A 74-residue minibinder against bacterial large ribosomal subunit protein bL21

Target sequence: MSYAIIETGGKQYRVEVGRFYDVELLEAEPDSKLTIDKVLFANLDGDISIGQPIVDNASVEVTVLRHLKAKKVIVYKMRPKKKTRRKNGHRQPLSRIMVEAINLSGKAA

Starting binder sequence: MSEEEEEFRQFLEWAPMIGEDIAKLSDPKEREEKFKAAAKVLYRAARRQGLSTKEAKKIVKAFKKAFYESLEKQ

Here is the predicted structure of the unmutated complex.
């Protein structure tokens, strides 16, 4: 079984080829292909590579499928003595990506 | 659930899987080297996400527990 742990947008994701993931918003347009270079850990059919802190010869190829907003999160700032209290809806901007390949030193999964 | 709690639970899910995978390596020297490196990567990644030292240590502990349990089954 093959997977990698990548870092993008300051967050980490465990990814497998042929699966979708929602990650921090990427600047690329839908249907664009990107390569993610920040790989912390990779297991390609038992061949394990671990970053120090980044695996130097690793990358993950992805296709951006769409951009979306995460579920609404209500952020409460309570000022009990004021009537100007407001519910702030915040939806994190995300990109849905398809993982196409995990590459390590000329090997691919 | 808060964003930090979700991140903590994700790392707690990943850590045992990594421990089991490293324990399956047949070369004891490679296994030891990668065990040490994986513990450091997990700790640093958890701290970069804003998890506390206690949370990061729990993640590493879960990784180590899974590693040793997997070795005992071999």
């Amino acid at each position: 079984m093959s997977y990698a742990i990548i870092e993008t947008g300051g967050k980490q994701y465990r990814v497998e080829v042929g699966r979708f993931y929602d990650v921090e918003l990427l600047e690329a347009e839908p249907d664009s292909k990107l390569t993610i270079d920040k790989v912390l850990f990779a297991n390609l059919d038992g061949d394990i590579s671990i970053g120090q802190p980044i695996v130097d010869n690793a990358s993950v190829e992805v296709t951006v499928l769409r951009h979306l907003k995460a579920k609404k999160v209500i952020v409460y700032k309570m000022r009990p003595k004021k009537k100007t209290r407001r519910k702030n809806g915040h939806r994190q901007p995300l990109s849905r990506i398809m993982v196409e390949a995990i590459n390590l030193s000329g090997k691919a999964a | 659930m808060s964003e930090e709690e979700e991140e903590f639970r994700q790392f707690l899910e990943w850590a045992p899987m990594i421990g089991e995978d490293i324990a399956k390596l047949s070369d004891p020297k490679e296994r030891e080297e990668k065990f040490k490196a994986a513990a450091k990567v997990l700790y640093r990644a958890a701290r970069r996400q804003g998890l506390s030292t206690k949370e990061a240590k729990k993640i590493v502990k879960a990784f180590k527990k899974a590693f040793y349990e997997s070795l005992e089954k071999q």

All structures here were computed, and the effect of each substitution was inferred from how a structure prediction model scored the interface, not from measurement.

Variant 1. F11I, L25M and A45D together were far inferior to the starting design by the score. On the binder's first helix, F11 had packed against target Q12, which the smaller isoleucine only grazed. In the following loop, M25 kept the contact that L25 had made with target I48. On the second helix, D45 put a charge close to the hydrophobic L40 of the target without finding a partner. Binder E3 and E7 gained contacts, but binder W14, K34 and V41 each lost some packing. No single substitution could be blamed, and the starting design remained the baseline.

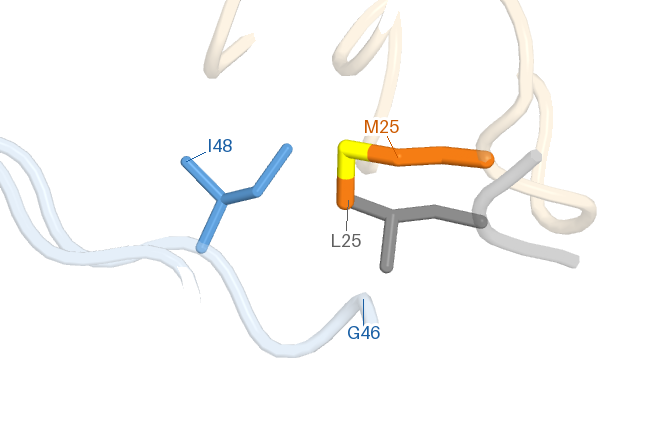
Binder L25M beside target G46 and I48, with the old side chain in gray, the new one in orange and target residues in blue. Throughout, dashed lines are the polar contacts of just the one model drawn; the text counts only contacts that most of the models share.

Variant 2. With K34I and R48W, both on the second helix, predicted affinity decreased sharply. In the baseline, K34 hydrogen-bonded to the backbone of target I48 and packed against target I48 and I50, while R48 formed a salt bridge with target E7. An isoleucine side chain cannot donate that hydrogen bond, and tryptophan has no charge to offer E7. The model could not place this binder reliably, so there were no new contacts to interpret.

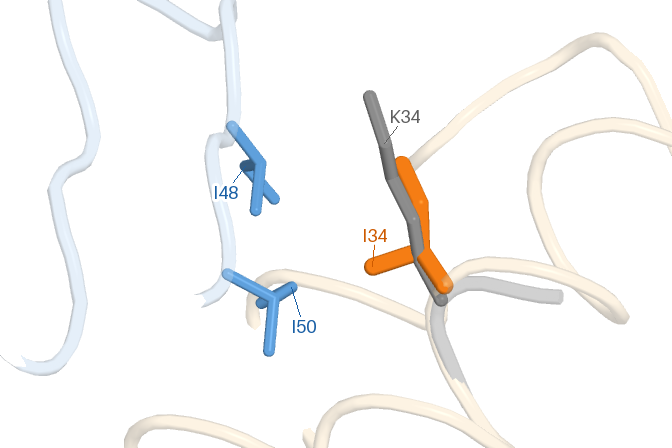
Binder K34I with target I48 and I50.

Variant 3. K34A alone was inferior by the score. Alanine made only a faint contact with target I50, giving up both the backbone hydrogen bond and the packing on the two isoleucines. Lysine appeared to do two jobs here, with its methylene groups lying against a hydrophobic surface and its amine reaching the target's main chain. The baseline kept K34.

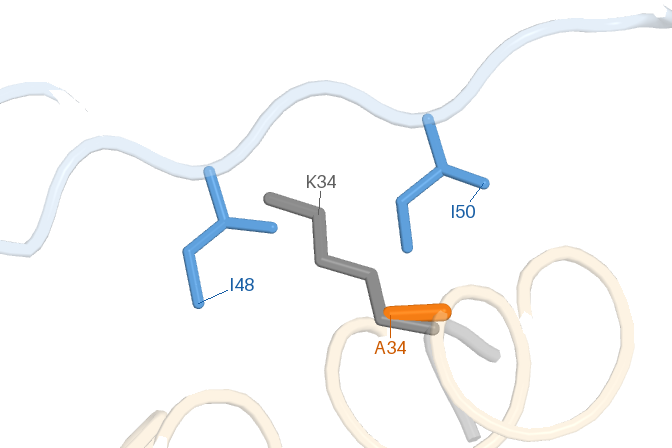
The K34A substitution in the binder, next to target I48 and I50.

Variant 4. Combining L25Y with K34D caused a large decrease in predicted affinity. Both original residues had packed on target I48, one from the loop and one from the second helix. Tyrosine asks for more room than leucine, and aspartate is short, negative and unable to donate a hydrogen bond to a backbone carbonyl. Either could have disturbed this patch, but no dependable binding pose emerged to show how.

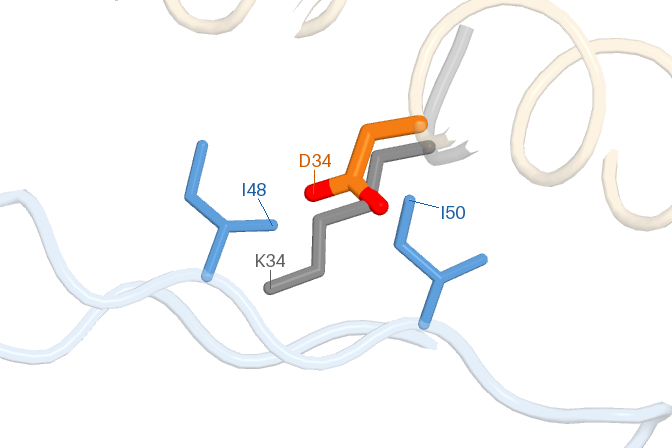
Binder K34D and target residues I48 and I50.

Variant 5. The pair W14F and R48K was inferior to the baseline by the score. W14, on the first helix, had lain across target I5, Q12, Y13 and R14. The smaller phenylalanine ring reached only I5 and Q12, although binder I18 picked up some packing on I5. K48 kept the positive charge of arginine but not its salt bridge with target E7, and made no lasting contact. Both substitutions were chemically conservative, yet both cost contacts, and their effects could not be separated.

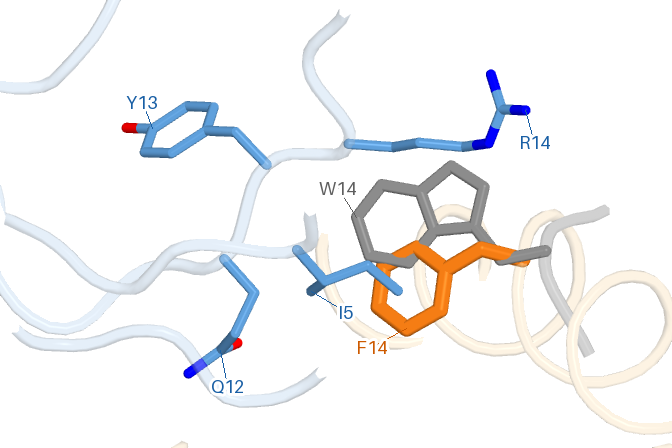
Binder W14F against target I5, Q12, Y13 and R14.

Variant 6. Predicted affinity decreased greatly with W14E and Q49H. The first replaced the broad tryptophan ring with a flexible acid. The second removed a glutamine on the second helix that had packed on target Q12 and hydrogen-bonded to both Q12 and the backbone of target G10. Two groups of contacts around Q12 were thus altered at once, and the modelled complex was too uncertain to say what replaced them.

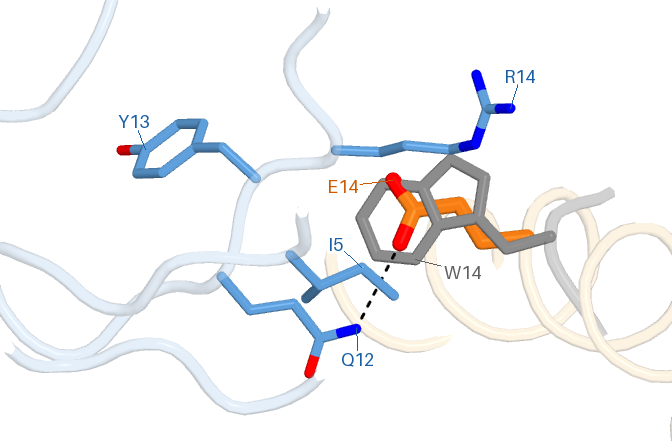
Binder W14E shown with target I5, Q12, Y13 and R14.

Variant 7. D21A, I22Y and A45S gave a design that was much inferior by the score. D21, on the first helix, had hydrogen-bonded to target Y3 and N43 and packed on Y3, and alanine has no side-chain group for such bonds. Binder I22 had only brushed target I48 and I50, as A45 had target L40. Losing the aspartate's bonds was a plausible cause, as was crowding by the new tyrosine, but without a credible pose neither could be confirmed.

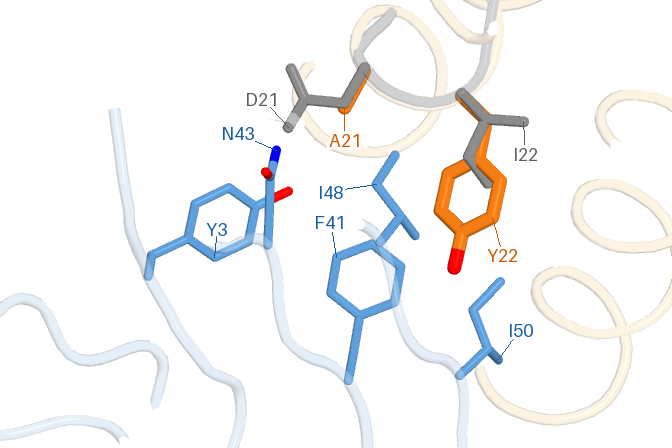
Binder D21A and I22Y laid onto the earlier design's pose, with target Y3, F41, N43, I48 and I50.

Variant 8. E3L with Q49K brought a steep decrease in predicted affinity. Near the start of the first helix, E3 had formed a salt bridge with target K11 while sitting close to the like-charged target E24. Leucine removed both interactions and scarcely reached K11. K49 still bonded to the backbone of target G10 and packed on target Q12, but exchanged the hydrogen bond to Q12 for a salt bridge with target E7. The new charge pair evidently did not make up for what the two substitutions cost.

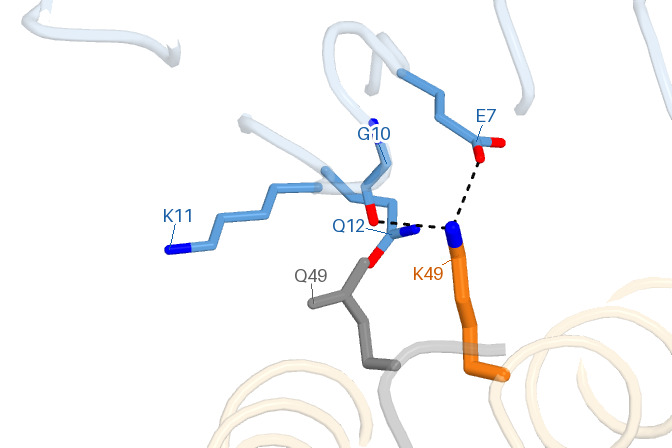
Binder Q49K among target E7, G10, K11 and Q12.

Variant 9. The variant carrying W14L, L25V and Q49E was far inferior by the score. L14 retained packing on target I5 and R14 but not on Q12 or Y13, and the shorter V25 made only marginal contact with target I48. E49 lost both of glutamine's hydrogen bonds, consistent with a carboxylate being unable to donate them as an amide does. Binder V41 also came away from target G51. The interface had thinned in several places, and the baseline was unchanged.

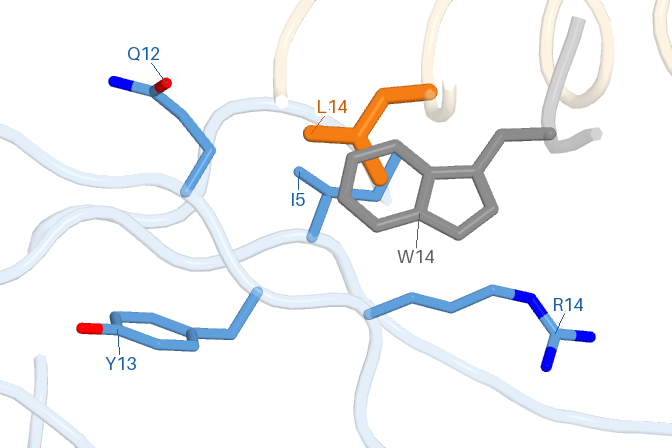
Binder W14L with target I5, Q12, Y13 and R14.

Variant 10. On its own, K34L decreased predicted affinity by a large margin. Leucine preserved the packing on target I48 and I50 but lost the hydrogen bond to the I48 backbone. New packing appeared elsewhere, from binder A37 to target Q52 and from binder A38 and V41 to target F41, without rescuing the design. Together with K34A, this suggested that the lysine's amine mattered and that hydrophobic contact could not replace it. The contacts did not explain why leucine fared worse than alanine.

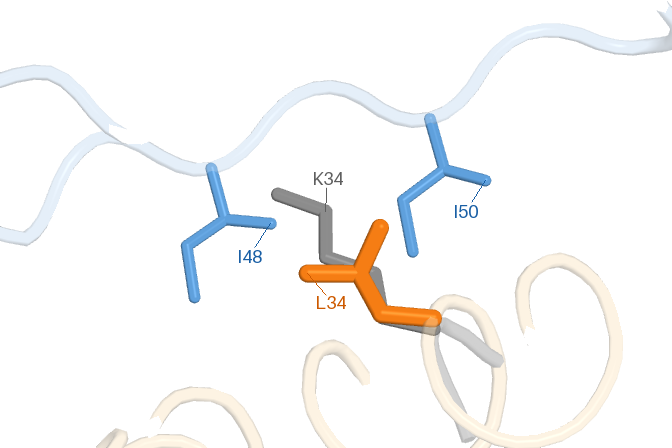
Binder K34L beside target I48 and I50.

Variant 11. V41F, K65R and K73A together increased predicted affinity. On the second helix, V41 had packed against target I50 and G51. The phenylalanine instead reached target L40, F41 and I50, a hydrophobic group well suited to an aromatic ring, while binder F11 lost its packing on target Q12. Positions 65 and 73, on the third helix, had no persistent target contact before or after. V41F was therefore the likeliest source of the gain, though it was not tested alone. All three substitutions entered the baseline.

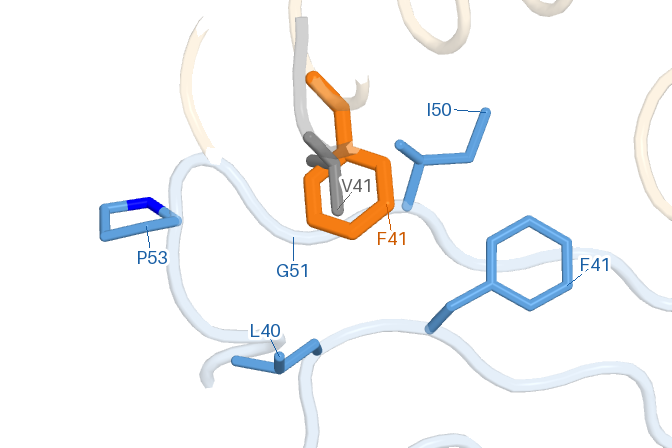
Binder V41F with target L40, F41, I50, G51 and P53.

Variant 12. M17E was superior to the new baseline by the score. The methionine, on the first helix, had simply packed against target R14. Glutamate formed a salt bridge with that arginine and also packed on target Y3. As the only substitution, it could be credited with the gain, probably because it matched the arginine's charge while still offering some nonpolar surface. E17 was carried forward.

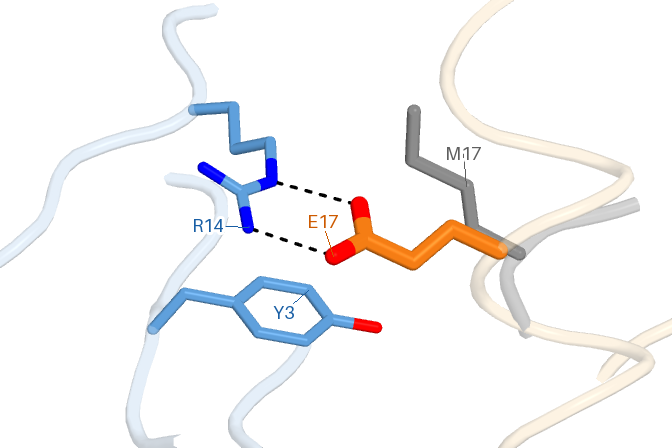
Binder M17E next to target Y3 and R14.

Variant 13. With F11Q and R48S, predicted affinity increased. F11 had by now been making little contact with target Q12, whereas Q11 hydrogen-bonded to it. S48 gave up the salt bridge with target E7 and also hydrogen-bonded to Q12, and the unchanged binder Q10 gained a bond to the Q12 backbone. Polar partners on both helices seemed to suit this glutamine, and the E7 salt bridge proved dispensable in this setting. Neither substitution was isolated, and both joined the baseline.

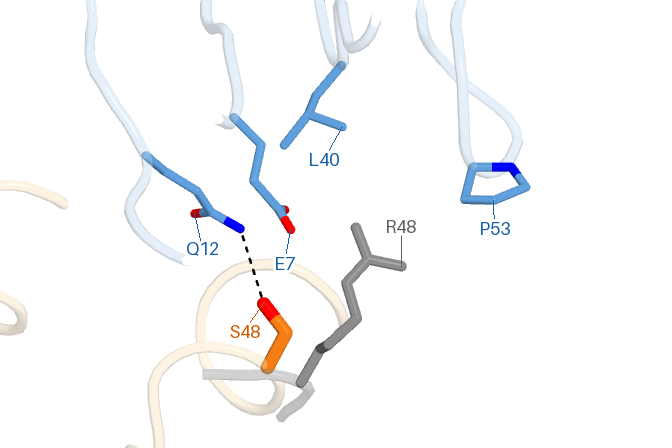
Binder R48S with target E7, Q12, L40 and P53.

Variant 14. F41L and Q49Y made the design inferior by the score. In this baseline, binder F41 packed on target I5, L40, F41 and I50. Leucine kept L40 and I50 and added target P53, but lost I5 and the target's F41 ring. Y49 packed on target K11 in place of glutamine's bond to the G10 backbone and its packing on Q12. Binder A45 gained packing on target Q12, but the salt bridge from binder E3, the backbone bond from binder Q10 and the contact of binder W14 with target Y13 all disappeared. The pair was not retained.

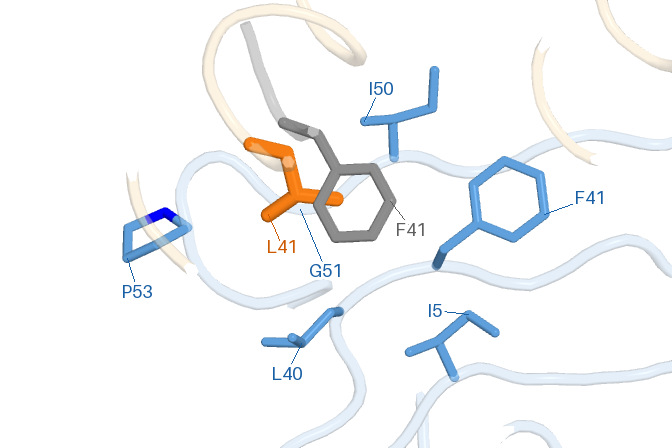
Binder F41L among target I5, L40, F41, I50, G51 and P53.

Variant 15. Predicted affinity decreased when W14E was made by itself. Of the four target residues that tryptophan covered, glutamate packed only on R14, and it formed no salt bridge there. Binder Q10 and Q11 also lost their hydrogen bonds to target Q12, while binder Q49 gained packing on target K11. The large ring may have both supplied contact area and held its neighbours in position. An acid near R14 had helped at binder position 17 but did not at position 14, so W14 stayed.

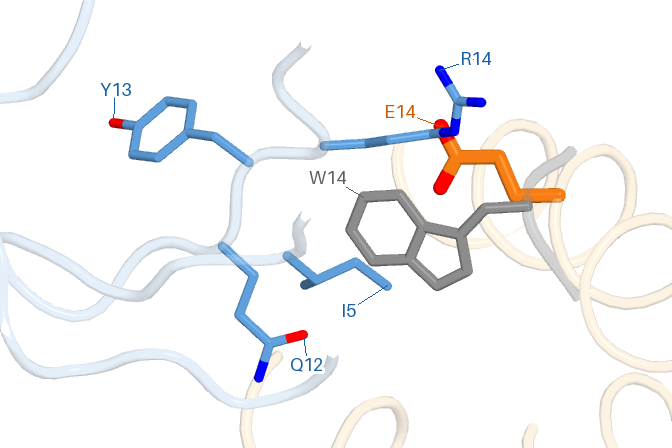
The W14E substitution in the binder, with target I5, Q12, Y13 and R14.

Variant 16. E17W combined with Q49D was greatly inferior by the score. W17 packed on target R14 but lost the salt bridge and the contact with target Y3. D49 formed a salt bridge with target K11 at the expense of the bond to the G10 backbone and the packing on Q12. Binder Q10 and S48 lost their bonds to target Q12, and binder W14 its packing on target Y13. As in variant 8, a new salt bridge at position 49 accompanied a poorer result, though again a second substitution was present.

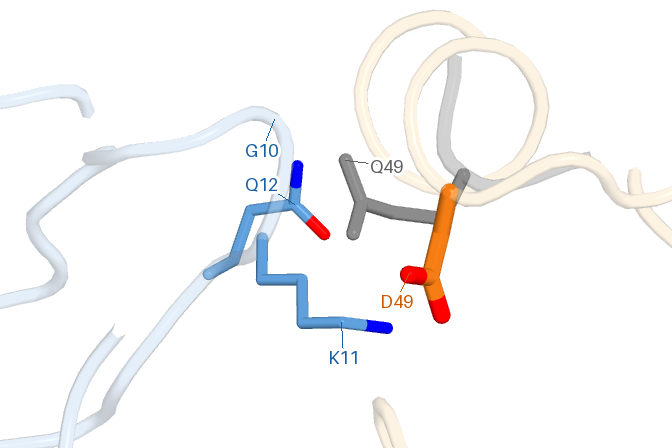
Binder Q49D beside target G10, K11 and Q12.

The best design was variant 13, carrying F11Q, M17E, V41F, R48S, K65R and K73A. It was far superior to the start by the score, and its interface was predicted with confidence.

Final binder sequence: MSEEEEEFRQQLEWAPEIGEDIAKLSDPKEREEKFKAAAKFLYRAARSQGLSTKEAKKIVKAFKRAFYESLEAQ

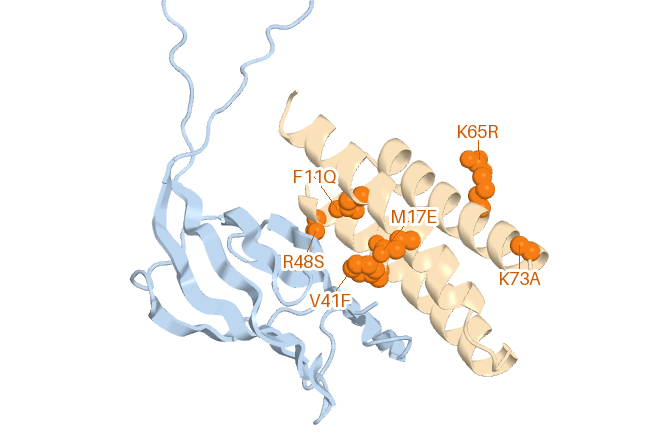
The whole final complex, with the target in pale blue, the binder in pale orange and the side chains that differ from the start as orange spheres.

The predictions favored a binder with two aromatic anchors: tryptophan at position 14, across target I5, Q12, Y13 and R14, and phenylalanine at 41, against target I5, L40, F41 and I50. They also favored lysine at 34, which both packed on target I48 and I50 and bonded to the I48 backbone, and glutamate at 17, opposite target R14. The single substitutions made the evidence strongest for positions 14, 17 and 34.

Around target Q12 and G10, the predictions favored neutral hydrogen-bonding side chains, namely binder Q10, Q11, S48 and Q49. The best design also kept binder E3 paired with target K11, D21 bonded to target Y3 and N43, and I18, L25 and A37 packed on target F41, I48 and I50 respectively, although none of these was tested alone. The changes to avoid, by these predictions, were shrinking either aromatic anchor, removing the amine at 34, and replacing Q49, even with a residue that gained a salt bridge.